Editing a nanobody against a bacterial DNA-binding protein

The starting design was a 124-residue nanobody that sat with all three of its CDR loops against a bacterial DNA-binding protein, at the end of a helix and the loop that follows it. All structures and effects described here came from computation, not experiment.

Target: MAGLEPAHGDEILTIKEVAANLRLAARTLRQWADVGIIPAFKLGRQWRFRRTDIENWLRGGADRRKFDG

Starting nanobody: QVQLVESGGGLVQAGGSLRLSCAASGRTSSIRAVGWFRQAPGKEREFVAAIAWSDGFAYYADSVKGRFTISRDNAKNTVYLQMNSLKPEDTAVYYCAARTRSNTGSFGLEYPYWGQGTQVTVSS

Backbone model:
């Protein structure tokens, strides 16, 4: 869906921030990111997360997991 | 680039077992994870299981936990899906897919490399 992702104020989160918010160990979160369970991207060698992607993922935002393949 | 070829599909009675294989070739040193997905007629493709290349961490969909086991043999660049206690609901085309270390796209969930699929049919 074009244009629905917030362009302004979208916060980029670190492993530490997301792990704390989800009450997960950082290692678990890295493992989830490796296999693509949680929406994440690499900035350099570090995992990063868009706040809106995490919020949508928590609500069961299946649209971001659909294959268009 | 990574190429993937599935094998091991077939017809099996409910309660039976099958083992699927996914042989990877090409730039296999770049693989971050391999996943299995399935698609039944008229349904959306769904996630089944994935395994990380580095440490072997495995993650399963709730519908297959306890029945399916994903494993890897990095020396052979092959991932296996052992499917036990099969049900008619498991009938689908099963695809293996890979994501790589160069996968830095904004959605992070995508698996850009796909095999051709192998049919699994579970009869009642």
């Amino acid at each position: 869906m074009a244009g629905l992702e917030p362009a302004h104020g979208d916060e980029i989160l670190t492993i530490k921030e997301v792990a704390a918010n989800l009450r997960l160990a950082a290692r678990t979160l890295r493992q989830w990111a490796d296999v693509g369970i949680i929406p994440a991207f690499k900035l350099g060698r570090q995992w990063r997360f868009r706040r809106t992607d995490i919020e949508n993922w928590l609500r069961g935002g299946a649209d971001r997991r659909k294959f268009d393949g | 680039q990574v190429q993937l070829v599935e094998s091991g599909g077939g017809l099996v009675q409910a309660g039976g077992s099958l083992r699927l294989s996914c042989a990877a070739s090409g730039r296999t040193s770049s693989i971050r994870a391999v996943g299995w997905f399935r698609q039944a007629p008229g349904k959306e493709r769904e996630f089944v299981a994935a395994i990380a290349w580095s440490d072997g961490f495995a993650y399963y969909a709730d519908s297959v936990k306890g029945r399916f086991t994903i494993s890897r043999d990095n020396a052979k660049n092959t991932v296996y899906l052992q499917m036990n206690s099969l049900k008619p609901e498991d009938t689908a085309v099963y695809y293996c897919a890979a994501r790589t270390r160069s996968n830095t796209g904004s959605f992070g969930l995508e698996y850009p490399y796909w095999g051709q699929g192998t049919q699994v049919t579970v009869s009642s």

Residues are numbered sequentially along each chain, without an antibody numbering scheme. The target's V35, at the helix end, was surrounded by the nanobody's A33, A50, F57 and R99, while R99 and Y111 hydrogen-bonded to the nearby target backbone. In CDR1, R32 formed a salt bridge with target D34 and lay against K42 and W47. In CDR2, D55 hydrogen-bonded to target Q31 and Y59 rested on I37. In CDR3, L109 covered the target loop from G36 to P39. Each variant was compared with the working design, the best one up to that point.

1. F107S gave a better predicted binder. The CDR3 phenylalanine had only grazed the target's P39, A40 and R64. Serine still brushed the first two, and the nanobody's L109 lost its contact with target G36. The ring may have been bulk with little to pack against, though the contacts offered no clear reason for the gain. This became the working design.

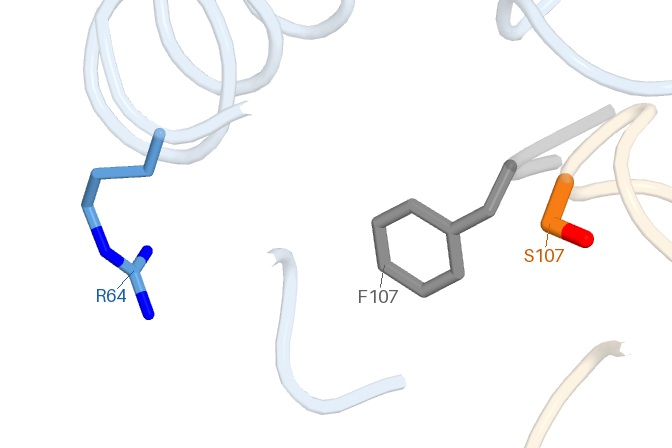
F107S near target R64, with the old side chain in gray, the new one in orange and target residues in blue. The close-ups each come from a single predicted structure, whose polar contacts are dashed; a bond that most other predictions lack is treated as absent in the text.

2. R99P+S107N+G108E+Y111I was expected to hurt badly, and no reliable complex emerged. Among these CDR3 positions, 107 and 108 had touched the target only lightly, but R99 and Y111 had hydrogen-bonded to its backbone from A33 to V35. Proline and isoleucine side chains cannot make such bonds, and proline also restricts a loop's shape. Either might have mattered, but the edits were not separated.

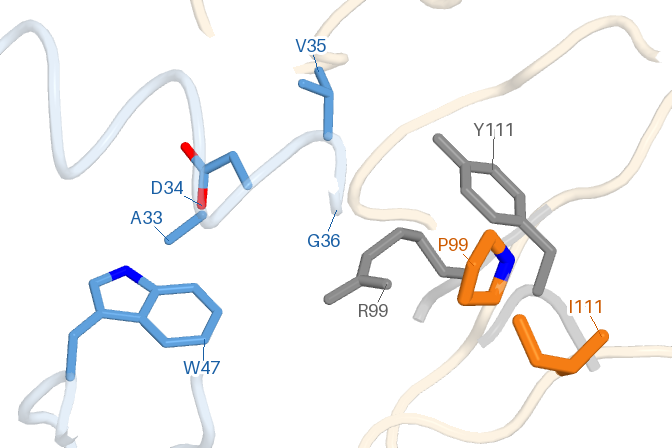
R99P and Y111I laid onto the earlier pose, beside target A33 to G36 and W47.

3. D55N+Y59I+N103G+S107H was also a much poorer predicted binder, with no dependable placement. In CDR2, D55 had bonded to target Q31 and Y59 had leaned on I37, while the CDR3 positions had contributed little contact. Isoleucine is hydrophobic but lacks tyrosine's broad, flat face, which made it a plausible suspect among the four edits.

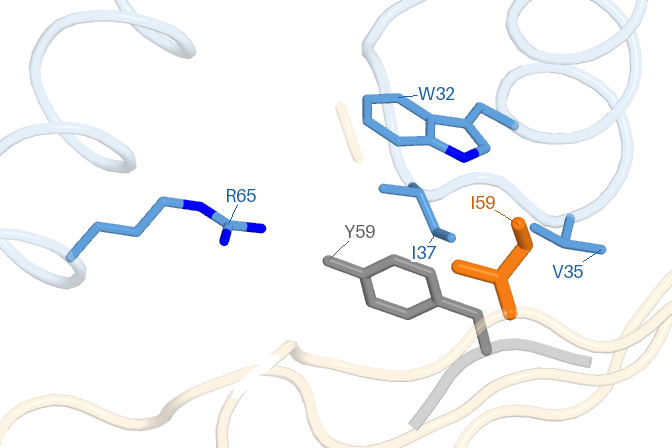
Y59I beside target W32, V35, I37 and R65.

4. F57L, on its own, produced a far poorer predicted binder that could not be placed with confidence. The CDR2 phenylalanine had spanned Q31, W32 and V35 on the target helix. Leucine kept the hydrophobic character, so the result suggested that this patch needed the size and shape of the ring.

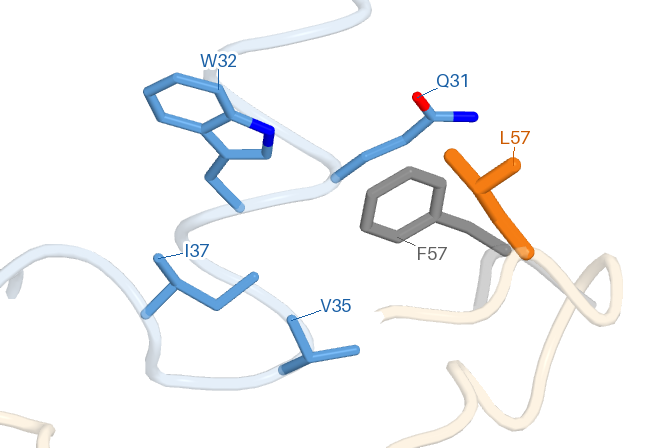
F57L laid onto the earlier pose, with target Q31, W32, V35 and I37.

5. Y59L+R99P was expected to hurt severely, again leaving the binding mode uncertain. It removed the CDR2 ring from target I37 along with the CDR3 arginine that lay on V35 and bonded to the helix end. Both sides of the grip changed together, so neither edit could be singled out.

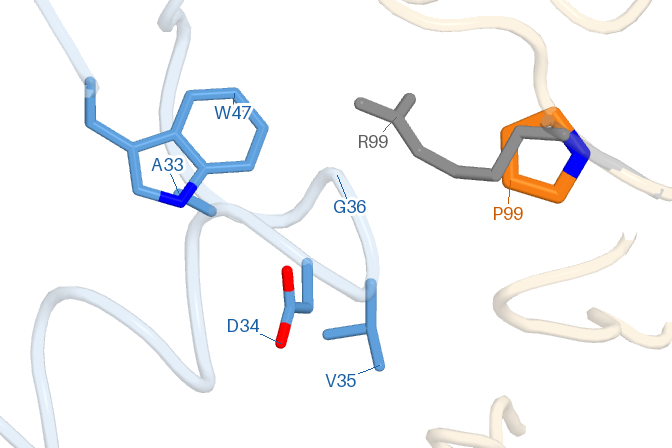
R99P laid onto the earlier pose, near target A33 to G36 and W47.

6. With F57L+G108A+L109F+Y111I, predicted binding was far worse and no credible pose remained. F57L had already done that alone. The CDR3 edits did not compensate: they added a methyl beside the target loop, enlarged the leucine lying on I38 and P39, and removed the tyrosine bonded to the backbone of V35.

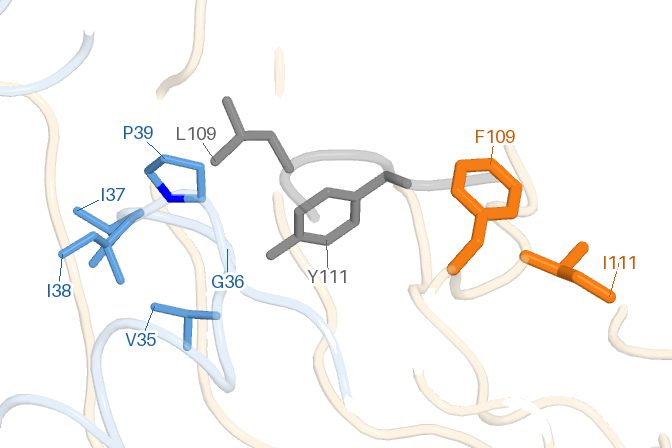
L109F and Y111I laid onto the earlier pose, along target V35 to P39.

7. R32M+A33G+D55W+Y59F made a much poorer predicted binder, without a trustworthy complex. CDR1 gave up the charge that paired with target D34 and the methyl that met V35. In CDR2, a bulky tryptophan replaced the aspartate bonded to target Q31, and Y59 lost its hydroxyl. The damage could not be assigned to any one edit.

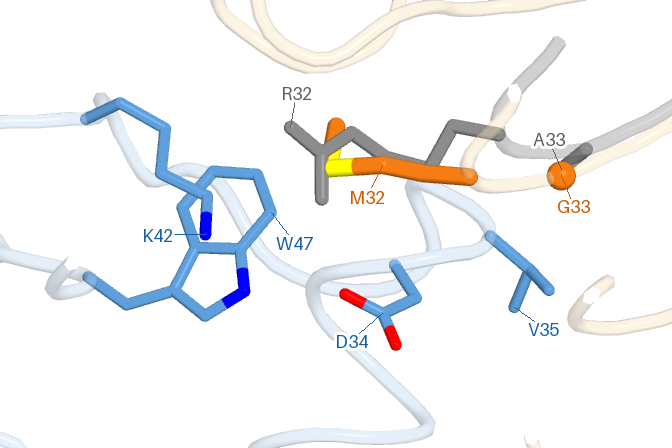
R32M and A33G with target D34, V35, K42 and W47.

8. S54R+N103L left predicted binding essentially unchanged. S54 in CDR2 had only skimmed target D34, and the arginine found no lasting partner despite that nearby negative charge. Position 103 in CDR3 made no consistent contact as either residue. Both seemed peripheral, and the edits were not kept.

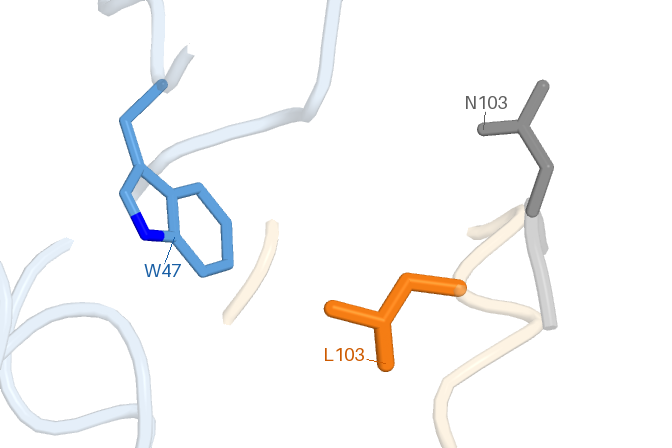
N103L near target W47, with the old binder laid onto the new pose.

9. A33T+Y59L was expected to hurt greatly and yielded no convincing pose. Threonine put a branched, polar group where the small CDR1 alanine had fitted against target V35, which may have crowded it. Leucine again displaced the ring on target I37. Either edit, or both, could have been responsible.

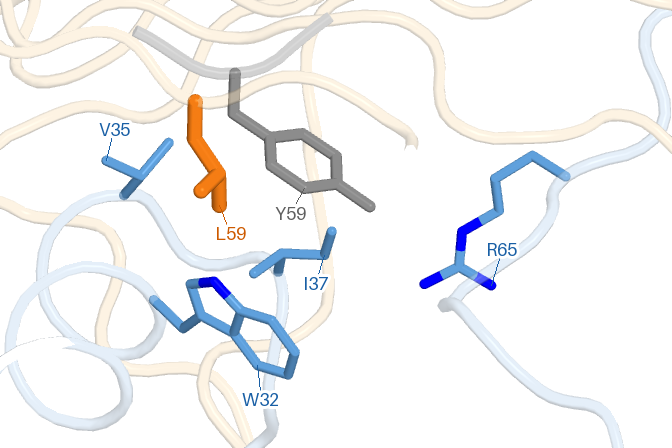
Y59L among target W32, V35, I37 and R65.

10. A52G was about as good a predicted binder as the working design. The CDR2 alanine had brushed target D34 and V35, and glycine brushed only V35. The pose moved, bringing the nanobody's R99 onto target G36, while D55 lost its bond to Q31 and approached the like-charged D34. These changes may have offset each other, and the edit was not carried forward.

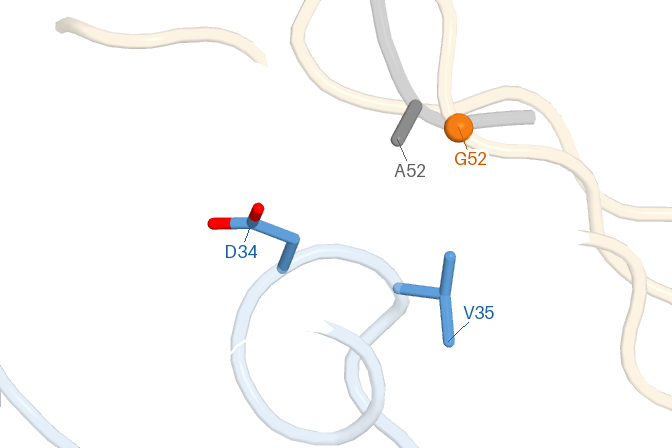
A52G next to target D34 and V35.

11. D55S+G108Y was expected to help. Glycine at CDR3 position 108 had scarcely met the target, whereas tyrosine packed against I37, W57 and R64, a surface suited to a ring that can lie against both hydrophobic groups and an arginine. Serine at 55 gave up the bond to target Q31. As the pose shifted, the nanobody's L109 traded its packing on I38 and P39 for a backbone hydrogen bond with G36. The new ring was the likelier source of the gain, though it was not tested alone. Both edits entered the working design.

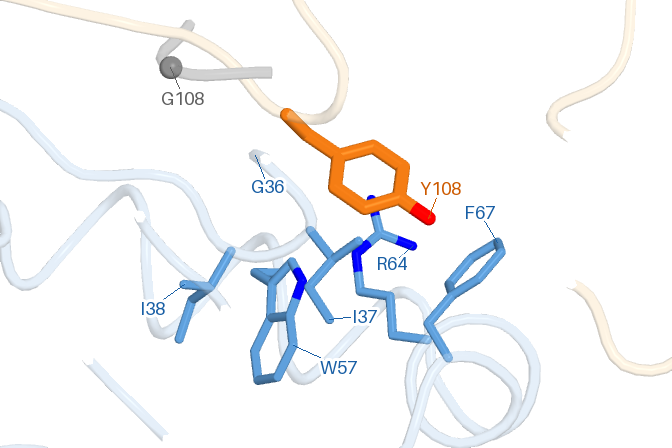
G108Y with target G36, I37, I38, W57, R64 and F67, the old binder laid onto the new pose.

12. A33S+Y59Q+S106G+L109A came out as a far poorer predicted binder, with no reliable placement. The nanobody's A33 had rested on target V35, and Y59 and L109 on I37, so these edits made a hydrophobic interface more polar and less filled. Glycine may also have loosened CDR3 where S106 had hydrogen-bonded to the backbone of target A40.

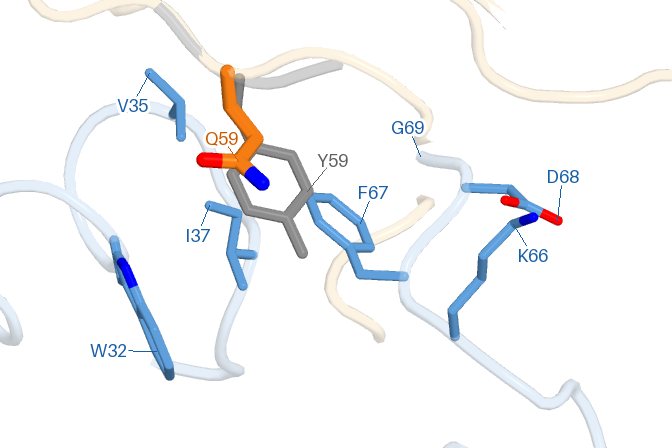
Y59Q with target W32, V35, I37 and K66 to G69.

13. A52G+Y59F+R99V+Y108P was expected to hurt badly. The complex held in a shifted pose, with G52 still grazing the target helix and F59 contacting I37 and F67, so a ring without the hydroxyl could still pack there. In CDR3, however, valine kept none of R99's contacts, and proline reached only target W57 where tyrosine had also covered I37 and R64. The nanobody's R32 lost its packing on D34 as well. The CDR3 losses seemed the likeliest cause.

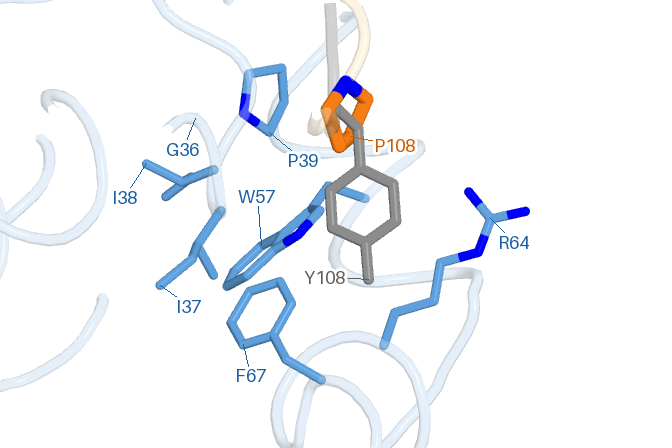
Y108P with target G36 to P39, W57, R64 and F67.

14. S106H made no appreciable difference to predicted binding. Serine in CDR3 had hydrogen-bonded to the backbone of target A40, and histidine instead leaned on the neighboring strand residue F41. It looked like an even exchange of polar contact for packing, and the working design kept its serine.

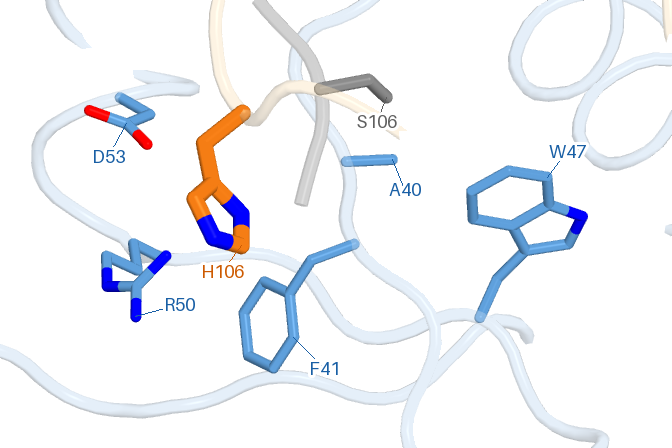
S106H with target A40, F41, W47, R50 and D53.

15. R99M gave a much poorer predicted binder. The CDR3 arginine had packed on target V35 and bonded to the backbone of D34, while methionine only skimmed D34 and G36. The nanobody's R32 picked up a bond to that backbone but lost its packing on D34. A helix end exposes carbonyl oxygens that welcome hydrogen-bond donors, so in this setting methionine probably left that need poorly met.

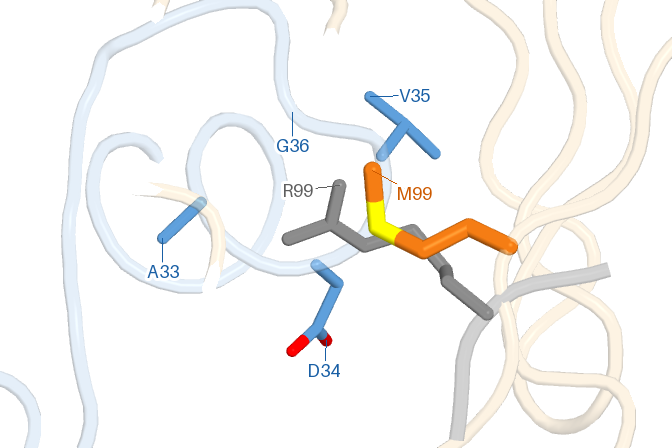
R99M beside target A33, D34, V35 and G36.

16. I31L+R99M+S106H+S107L was a better predicted binder, although R99M alone had been expected to hurt and S106H to change little. This time H106 hydrogen-bonded to the target backbone at A33 and I38, packed against G36 and W47, and kept a backbone bond with A40. M99 again made only glancing contact, L107 brushed target G36, P39 and D53, and L31 in CDR1 had no steady partner. Elsewhere, the nanobody's framework F47 gained contact with target I37, and Y59 with target W32. Histidine may have taken over arginine's role at the helix end, but the gain belonged to the combination. All four edits were carried forward.

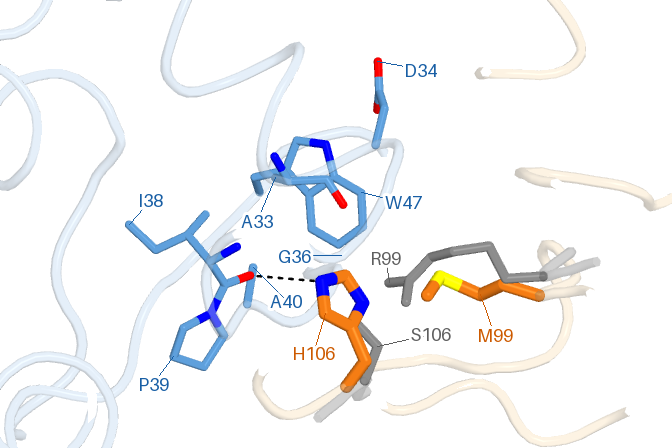
S106H and R99M with target A33, D34, G36, I38, P39, A40 and W47.

17. R32V+M99H+L107Y+Y108L was expected to hurt considerably. In CDR1, valine touched target D34 but no longer reached K42 and W47 as arginine had. In CDR3, H99 made no lasting contact and Y107 only grazed the target loop. L108 lay on target I37, I38, P39 and D63, abandoning W57 and R64. The pose shifted, H106 lost its hold on target A33 and G36, and Y59 left W32. The combination appeared to undo much of the earlier fit.

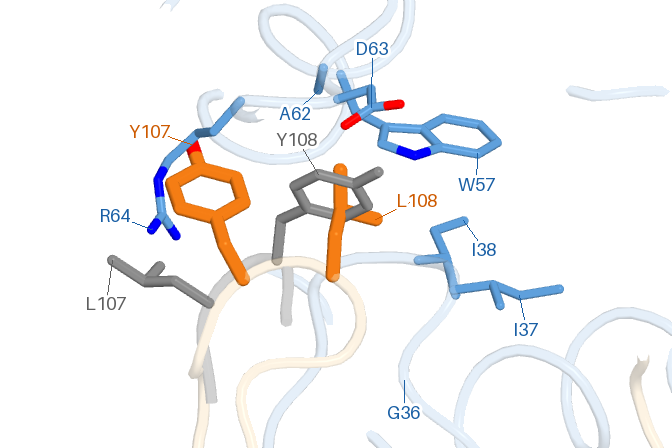
Y108L and L107Y with target G36 to I38, W57 and A62 to R64.

18. A33G was a poorer predicted binder. The CDR1 alanine had packed against target V35, whereas glycine merely brushed D34. The missing methyl presumably left a gap beside the valine, and the added flexibility may have cost something too.

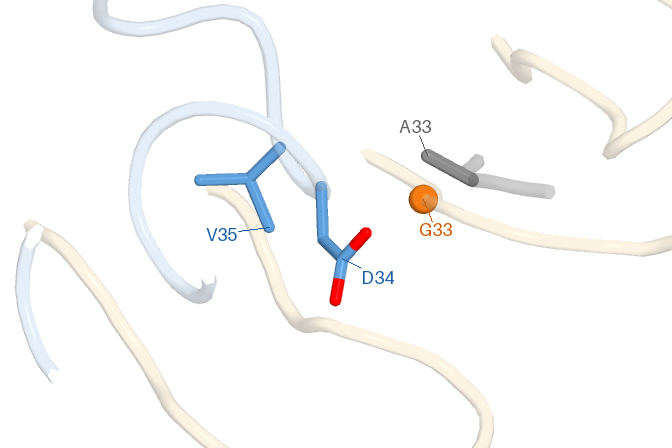
A33G beside target D34 and V35.

19. T104A+Y111R was expected to hurt severely, and no dependable complex was found. T104 in CDR3 had bonded to target K42 through its backbone, which alanine could in principle still do. Y111 had both packed on target V35 and bonded to its backbone, so a flexible, charged arginine there was the stronger suspect, though the pair was not separated.

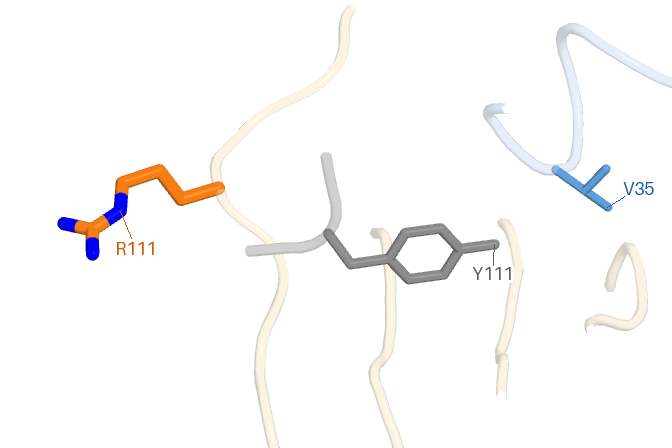
Y111R laid onto the earlier pose, next to target V35.

The best design overall was variant 16, a far better predicted binder than the start, with a confidently modelled interface. Its net edits were I31L+D55S+R99M+S106H+F107L+G108Y.

Final nanobody: QVQLVESGGGLVQAGGSLRLSCAASGRTSSLRAVGWFRQAPGKEREFVAAIAWSSGFAYYADSVKGRFTISRDNAKNTVYLQMNSLKPEDTAVYYCAAMTRSNTGHLYLEYPYWGQGTQVTVSS

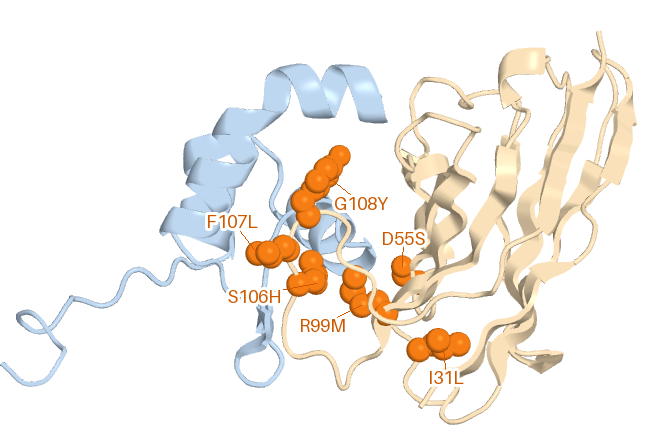
The final complex, with the target in pale blue, the nanobody in pale orange and the side chains that differ from the start as orange spheres.

The predictions favored a binder that enclosed the target's V35 and I37 with well-fitted hydrophobic groups. On the nanobody, that meant a small alanine at 33, phenylalanine at 57, and aromatic rings at 59, 108 and 111, with Y108 extending to target W57 and R64. The evidence was most direct for A33 and F57, which were each edited alone. The long R32 side chain covered the target's K42 and W47.

They also favored hydrogen bonds to the target's exposed backbone. The helix end was served by Y111 together with either R99 or, in the final combination, H106, while the CDR3 backbone at 104, 106 and 109 paired with target K42, A40 and G36. Nanobody positions 52, 54 and 103 looked more forgiving. The changes to avoid were replacing the interface rings with aliphatic or polar side chains, altering the small packing residue at 33, introducing proline into CDR3, and removing R99 without another donor to meet the helix end.